The target is an RNA-binding protein from the TACK group.

Target sequence: MPRGLRRELKRRMEGRADVNVGKQGLTQSVLDEISRRLDEQEVVKVRVLKSALAAEGLEDRKEFMERLAERLQVDAMEVRGYTAVLYRRRKRRIL

Starting minibinder sequence: MTIFYMKVIDKNGEKNAGPVPEKVVTEAIEAALEHGYKVLSAQDGTKEERESFYKNYELYSDEFKELVKAVEKIVEKAEKQ

Here is the predicted structure of the unmutated complex.
Amino acid sequence: MPRGLRRELKRRMEGRADVNVGKQGLTQSVLDEISRRLDEQEVVKVRVLKSALAAEGLEDRKEFMERLAERLQVDAMEVRGYTAVLYRRRKRRIL
Amino acid sequence: MTIFYMKVIDKNGEKNAGPVPEKVVTEAIEAALEHGYKVLSAQDGTKEERESFYKNYELYSDEFKELVKAVEKIVEKAEKQ
Repeated sequence: MPRGLRRELKRRMEGRADVNVGKQGLTQSVLDEISRRLDEQEVVKVRVLKSALAAEGLEDRKEFMERLAERLQVDAMEVRGYTAVLYRRRKRRIL
Repeated sequence: MTIFYMKVIDKNGEKNAGPVPEKVVTEAIEAALEHGYKVLSAQDGTKEERESFYKNYELYSDEFKELVKAVEKIVEKAEKQ
């Protein structure tokens, strides 16, 4: 069961994005950055520029966000426009 | 009123969990996670997403229908407040 997920989702939707994805698209470097933040805080807000869609050969932002969610293996995602709040439960860090 | 369309994922694939009002979308996400699903939600729905929910609901497992009942109860509570 996610602890405090409701509060974190609400807080993140009101703030600035933690990561912007631009013309480079979903490179391993971008995925590693988002994944590291998910490991640290479990909830990350991502903004996606239209150029990122083009880099992935996509026109549909929802399809892009679903690809992002799959590659990151997130447990939950909430999409608004060109932003997404991602949640991934930490499994290896007890400390 | 802003509506979110929820899709849930398990080992058998993706299932459309239906429309959820914005004010309870986080509660609905939490419910889906508690039922063992991964959950994707988005502020707008495609025509296909709307149609697939209504057309395929009767084909869903009893376990998934329990999630839908839980979400409907969350929505009903919110509408009474």

Every structure and outcome described here is computed, and none has been measured in a lab.

## Design 1: Lys38 to Tyr

The Lys38 to Tyr variant should bind the target far less tightly than the starting design. Lys38 sits on the binder's third strand, where it hydrogen bonds to the target's Gln73 and rests against Asp75. With tyrosine there, the binder has no reliable placement on the target. A rigid, neutral ring may be a poor replacement for a flexible, positive side chain beside an aspartate. The starting sequence remains the working design.

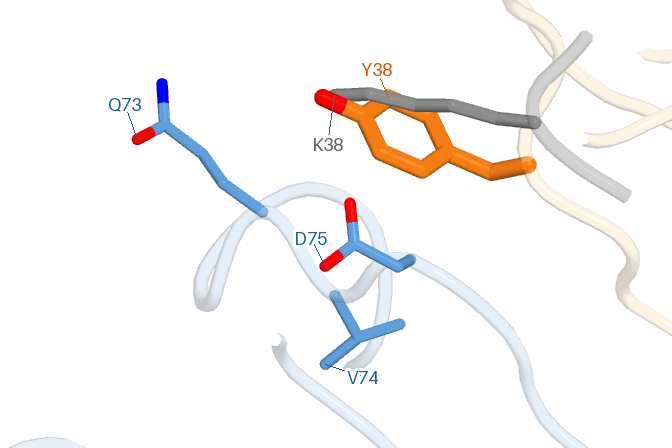
Lys38 to Tyr, with the old side chain in gray, the new one in orange, and target residues Gln73, Val74 and Asp75 in blue. Here and below, any dashes link polar atoms that lie close in one sampled model; some don't hold up in repeat predictions, and the text doesn't count them.

## Design 2: Lys38 to His, Leu40 to Phe

Changing Lys38 to His and Leu40 to Phe is predicted to weaken binding sharply. Both substitutions put rings on the third strand, where the lysine meets the target's Gln73 and Asp75 and the leucine touches its Met77. Again, no trustworthy complex emerges. Losing the lysine is the common thread with the previous design, but the bulkier phenylalanine could also contribute.

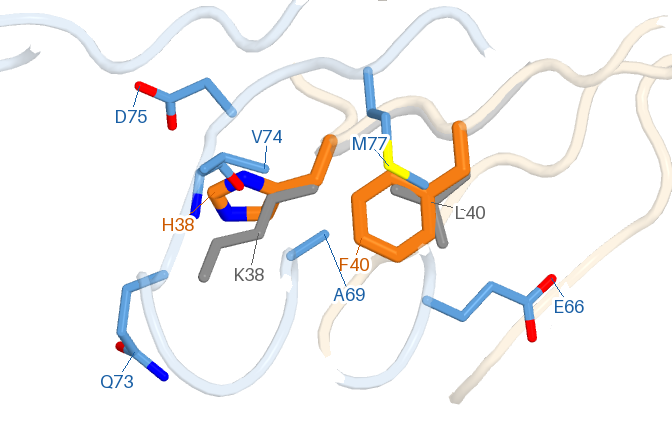
Lys38 to His and Leu40 to Phe, near target residues Glu66, Gln73, Asp75 and Met77.

## Design 3: Leu33 to Phe, Asp44 to Asn

For Leu33 to Phe with Asp44 to Asn, the prediction is a large step back from the working design. Leu33, on the binder's first helix, nestles among the target's Asp75, Ala76 and Tyr87, while binder Asp44 makes a backbone hydrogen bond to target Lys62. The variant's position is too uncertain to read new contacts. Crowding by the ring and loss of a negative charge near a lysine are both plausible causes.

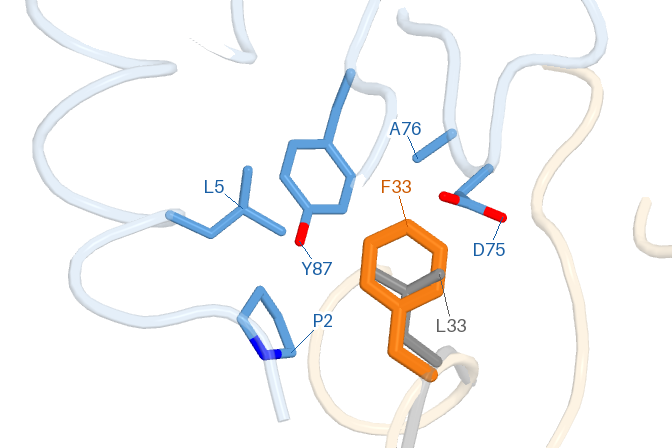
Leu33 to Phe, with the variant laid onto the earlier design's pose beside target residues Asp75, Ala76 and Tyr87.

## Design 4: Phe4 to Tyr, Glu58 to Gly

With Phe4 to Tyr and Glu58 to Gly, the binder should hold the target more tightly. On the first strand, Phe4 lies against the target's Glu78 and Arg80, whereas tyrosine, with its added hydroxyl, hydrogen bonds to the backbone of target Val79. Position 58, on the binder's second helix, has no lasting target contact before or after.

Elsewhere, binder Val25 and Thr26 pick up target Glu78, while binder Lys38 lets go of target Gln73 and binder Leu40 leaves target Met77. Neither substitution can take the credit alone, and both enter the working design.

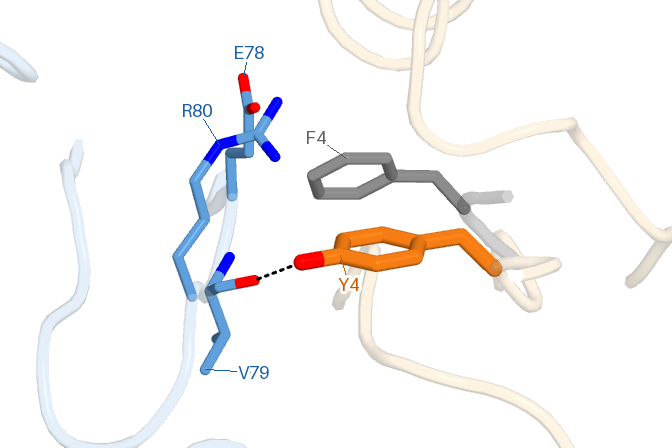
Phe4 to Tyr, beside target residues Glu78, Val79 and Arg80.

## Design 5: Glu30 to Lys

Glu30 to Lys greatly weakens predicted binding. The glutamate, on the binder's first helix, forms a salt bridge with the target's Arg6. Lysine reverses that charge, and the binder no longer settles into a dependable position. The likely reason is that an attraction has become a repulsion between two positive side chains.

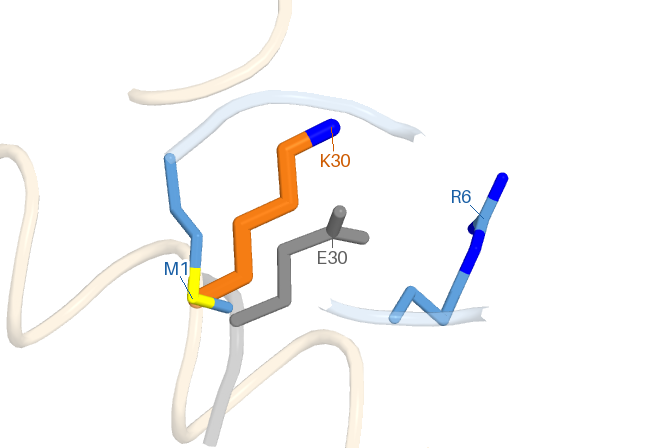
Glu30 to Lys, with target residues Met1 and Arg6.

## Design 6: Glu27 to Gln, Gln43 to Lys

Glu27 to Gln together with Gln43 to Lys comes out as a major predicted regression. In the working design, Glu27 leans on the target's Arg6 and forms a salt bridge with its Lys10. Binder Gln43, on the third strand, touches target Lys62 and Val79 and hydrogen bonds to the Lys62 backbone. The variant cannot be placed with confidence. Both changes make the binder more positive beside positive target residues, which may explain the loss.

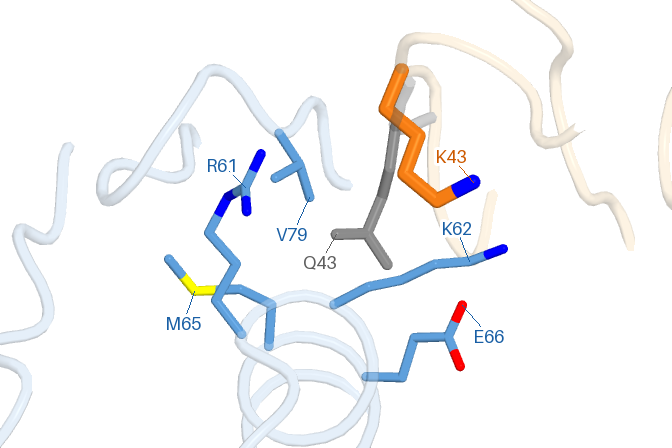
Gln43 to Lys, among target residues Arg61, Lys62, Glu66 and Val79.

## Design 7: Leu40 to Glu, Gln43 to Pro

The variant carrying Leu40 to Glu and Gln43 to Pro should bind much less tightly than the working design. Leu40 touches the target's Glu70, while its replacement touches target Met77 and brings a negative charge close to target Glu66. Proline loses the glutamine's hydrogen bond and only grazes target Val79.

The strand pairing also slips: backbone bonds to the target's Met77 and Val79, made by Ala42 in the working design, now involve binder Ser41, as they do in the starting design. Charge repulsion could be responsible, as could proline, which lacks a backbone NH and fits poorly in strands.

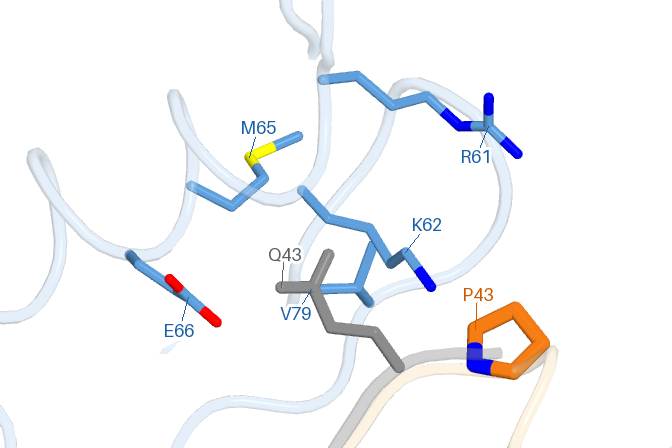
Gln43 to Pro, with target residues Lys62, Met65, Glu66 and Val79.

## Design 8: Gln43 to Trp

Gln43 to Trp is expected to weaken binding severely. Tryptophan still touches the target's Val79 but gives up both the contact and the hydrogen bond with its Lys62. The effects spread, with binder Tyr4 losing its bond to target Val79 and binder Val25 parting from target Glu78. As a lone substitution, this suggests that the site suits a slim polar side chain better than a bulky ring.

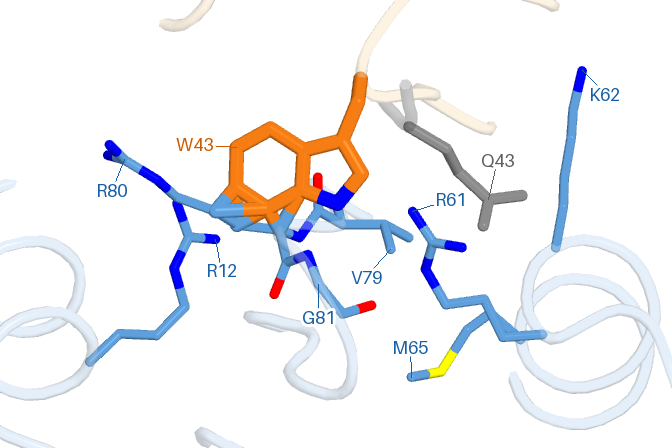
Gln43 to Trp, near target residues Arg61, Lys62, Val79 and Arg80.

## Design 9: Ala42 to Leu

For Ala42 to Leu, the computed result is a steep decline from the working design. The alanine's backbone hydrogen bonds to the target's Met77 and Val79, joining the two proteins strand to strand. Leucine loses those bonds and touches target Lys62 instead, while binder Ser41 leaves target Glu66 to pair with Met77. The larger side chain probably does not fit the existing alignment, so even a backbone contact can depend on side-chain size.

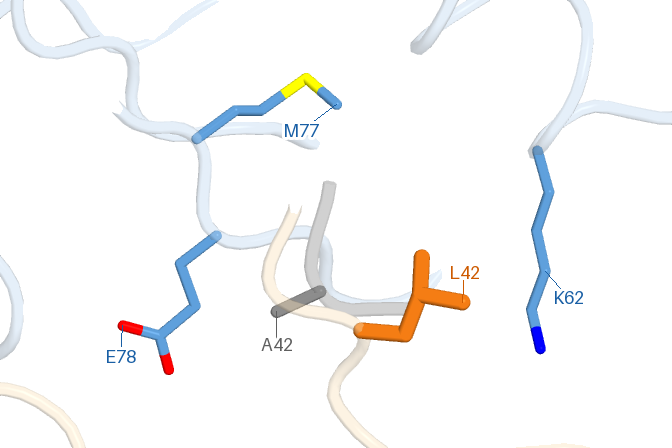
Ala42 to Leu, beside target residues Lys62, Met77 and Glu78.

## Design 10: Gly18 to Leu, Arg50 to Glu

The Gly18 to Leu and Arg50 to Glu variant should bind more tightly than the working design. Position 18 is on the binder's second strand and position 50 on its second helix. Neither keeps in touch with the target before or after, so the contacts do not explain the gain. Leucine might steady the strand, and glutamate might make the overall charge more suitable, but these are guesses. Both substitutions are carried forward.

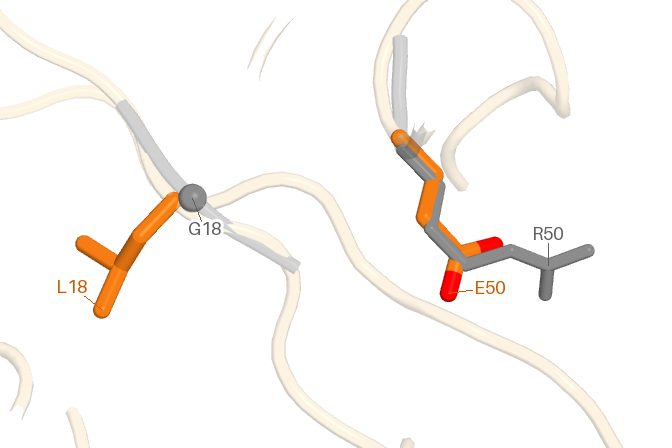
Gly18 to Leu and Arg50 to Glu, with no target residue close enough to be drawn.

## Design 11: Glu22 to Trp

Glu22 to Trp leaves predicted binding about the same. The glutamate, in a binder loop, forms a salt bridge with the target's Arg80, and tryptophan finds no consistent partner. This bridge appears dispensable, perhaps because water competes well for charges on a loop. With nothing gained, the working design keeps Glu22.

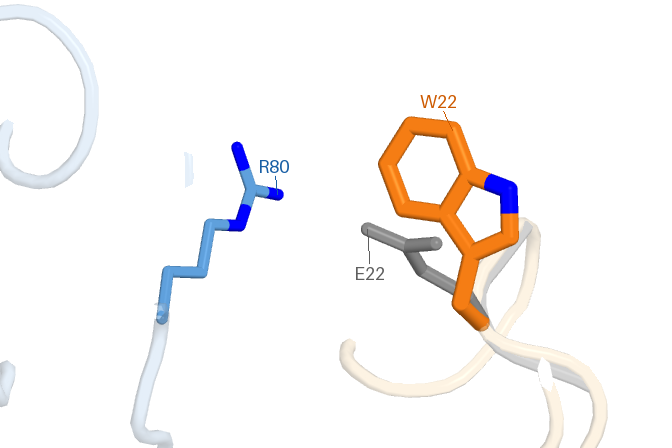
Glu22 to Trp, with target residue Arg80.

## Design 12: Gln43 to Glu

Gln43 to Glu registers as a predicted step down from the working design. Glutamate has nearly the same shape, still touches the target's Lys62 and Val79, and adds a salt bridge to its Arg61. However, the hydrogen bond to the Lys62 backbone disappears, and binder Tyr4 switches its bond from target Val79 to Arg80. Glutamine's amide can donate a hydrogen bond where a charged glutamate cannot, and that seems to matter more than the new charge pair.

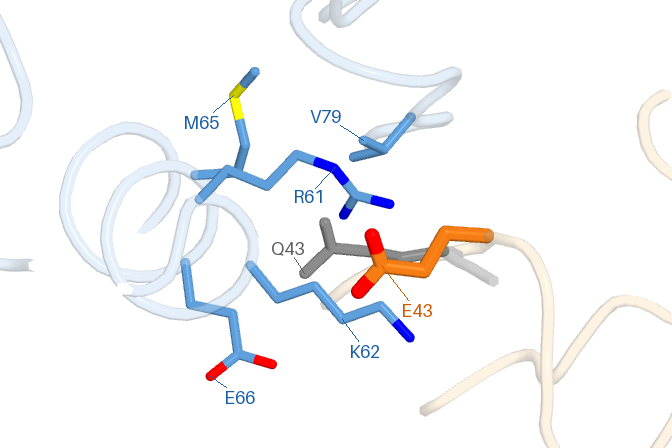
Gln43 to Glu, among target residues Arg61, Lys62 and Val79.

## Design 13: Lys7 to Arg, Glu34 to Asp

With Lys7 to Arg and Glu34 to Asp, the variant should bind about as well as the working design. On the first strand, arginine preserves the lysine's salt bridge to the target's Glu66. On the first helix, aspartate rests against target Met1, which the glutamate only brushes, while binder Leu33 loses its contact with that methionine. Both substitutions conserve charge, which probably accounts for the even result. Neither is kept.

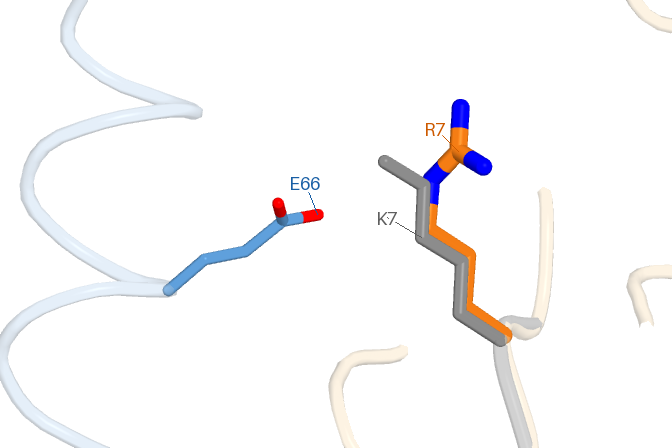
Lys7 to Arg, beside target residue Glu66.

## Design 14: Tyr4 to Trp, Thr26 to Gln

Changing Tyr4 to Trp and Thr26 to Gln weakens modelled binding. Tryptophan trades the hydrogen bond to the target's Val79 backbone for contact along Glu78, Val79 and Arg80. On the first helix, glutamine retains the threonine's contacts with target Arg6, Leu9 and Lys10 and its hydrogen bond to Glu78. Farther away, binder Gln43 loses its bond to the target's Lys62 backbone. One or both larger side chains may nudge the binder out of position.

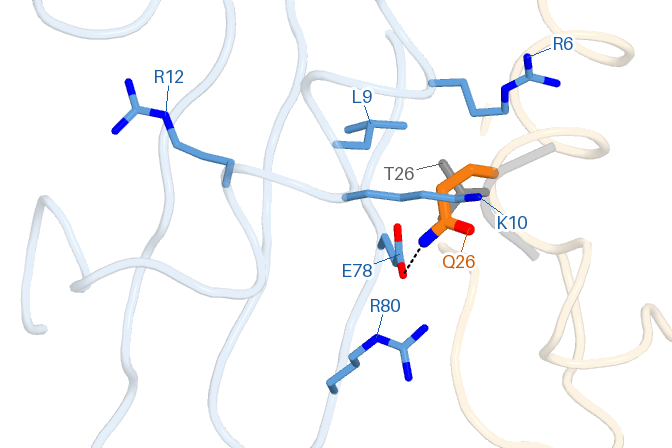
Thr26 to Gln, near target residues Arg6, Leu9, Lys10 and Glu78.

## Design 15: Tyr4 to Phe

For Tyr4 to Phe, the prediction is an improvement on the working design. Removing the hydroxyl gives up the bond to the target's Val79 backbone, but the ring now lies against target Arg80, and binder Glu22 also closes in on that arginine. This snug contact may be worth more than the hydrogen bond.

The original phenylalanine therefore returns to the working design. The result hints that Gly58 supplies the gain in design 4, although the binder has since changed at other positions.

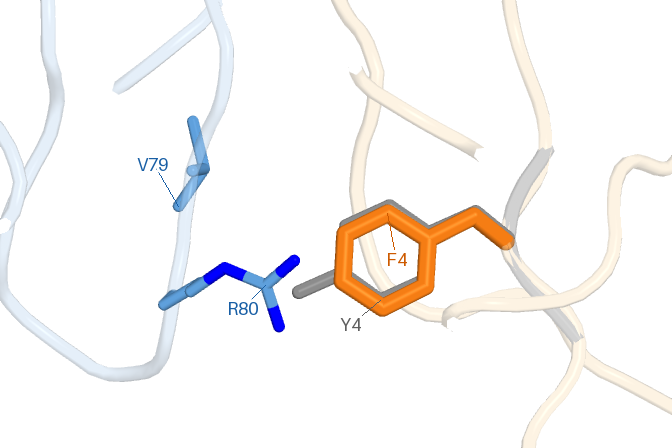
Tyr4 to Phe, with target residues Val79 and Arg80.

## Design 16: Gln43 to Met, Asp44 to Glu

The Gln43 to Met and Asp44 to Glu variant should bind less tightly than the working design. Methionine touches the target's Lys62, Glu66 and Val79 but cannot reproduce the glutamine's hydrogen bond. Glutamate keeps the aspartate's backbone bond to target Lys62 yet loses its salt bridge to Arg61. Either missing polar contact could account for the decline, which comes despite a new bridge from binder Lys38 to target Asp75.

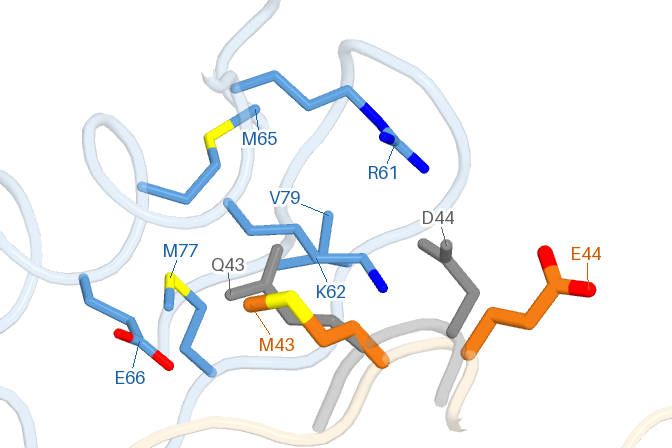
Gln43 to Met and Asp44 to Glu, near target residues Arg61, Lys62, Glu66 and Val79.

## Design 17: Thr26 to Pro, Ser41 to Leu

Thr26 to Pro combined with Ser41 to Leu is predicted to weaken binding greatly. Proline stays against the target's Arg6, Leu9 and Lys10 but drops the threonine's hydrogen bond to Glu78. Leucine touches target Glu66, Met77 and Val79, without the serine's hydrogen bond to Glu66. Each substitution thus takes a hydroxyl away from a target glutamate, and proline may also distort the binder's helix. Their effects cannot be separated here.

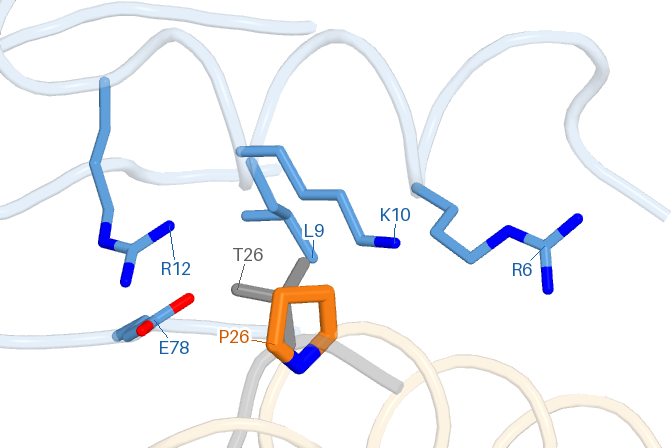
Thr26 to Pro, beside target residues Arg6, Leu9, Lys10 and Glu78.

## Design 18: Ile29 to Lys

Ile29 to Lys amounts to a large predicted setback. The isoleucine, on the first helix, rests against the target's Glu78. Lysine might look like a natural partner for that glutamate, yet it yields no dependable complex. The site probably relies on nonpolar packing, and tucking a charge into it may cost more than a salt bridge could repay.

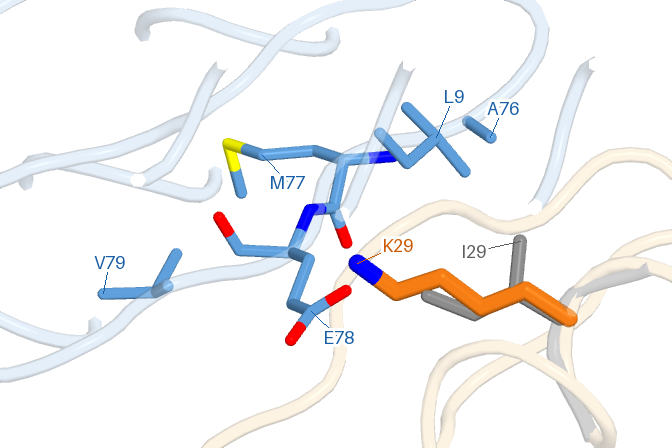
Ile29 to Lys, with the variant laid onto the earlier design's pose near target residues Leu9, Ala76 and Glu78.

## What this target wants

The best binder overall is design 15, predicted to bind far better than the starting design.

Final sequence: MTIFYMKVIDKNGEKNALPVPEKVVTEAIEAALEHGYKVLSAQDGTKEEEESFYKNYGLYSDEFKELVKAVEKIVEKAEKQ

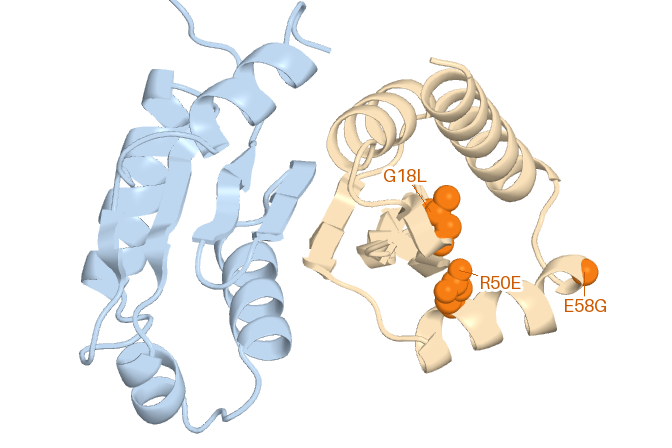
The whole final complex, with the target in pale blue, the binder in pale orange and the side chains that differ from the start as orange spheres.

Its net changes are Gly18 to Leu, Arg50 to Glu and Glu58 to Gly. None makes steady contact with the target, so their benefit is presumably indirect, and none is tested alone.

The predictions favor a binder strand that pairs with the target's Asp75, Met77 and Val79 through the backbones of binder Val39 and a small Ala42. Next to them, binder Gln43 is preferred, apparently for its hydrogen bond to the target's Lys62 backbone. On the binder's first helix, they favor nonpolar Ile29 and a negative Glu30 facing target Arg6. At binder position 4, a plain phenylalanine against target Arg80 does best.

Paired substitutions give less direct support for keeping the binder's hydroxyls at Thr26 and Ser41, its acids at Glu27 and Asp44, and its leucines at 33 and 40. Binder position 22 tolerates tryptophan, and positions 7 and 34 accept swaps that conserve charge. The predictions argue against rings at binder position 38, extra bulk at 42 or 43, lysine at 29 or 30, and probably proline in the contacting helix or strand.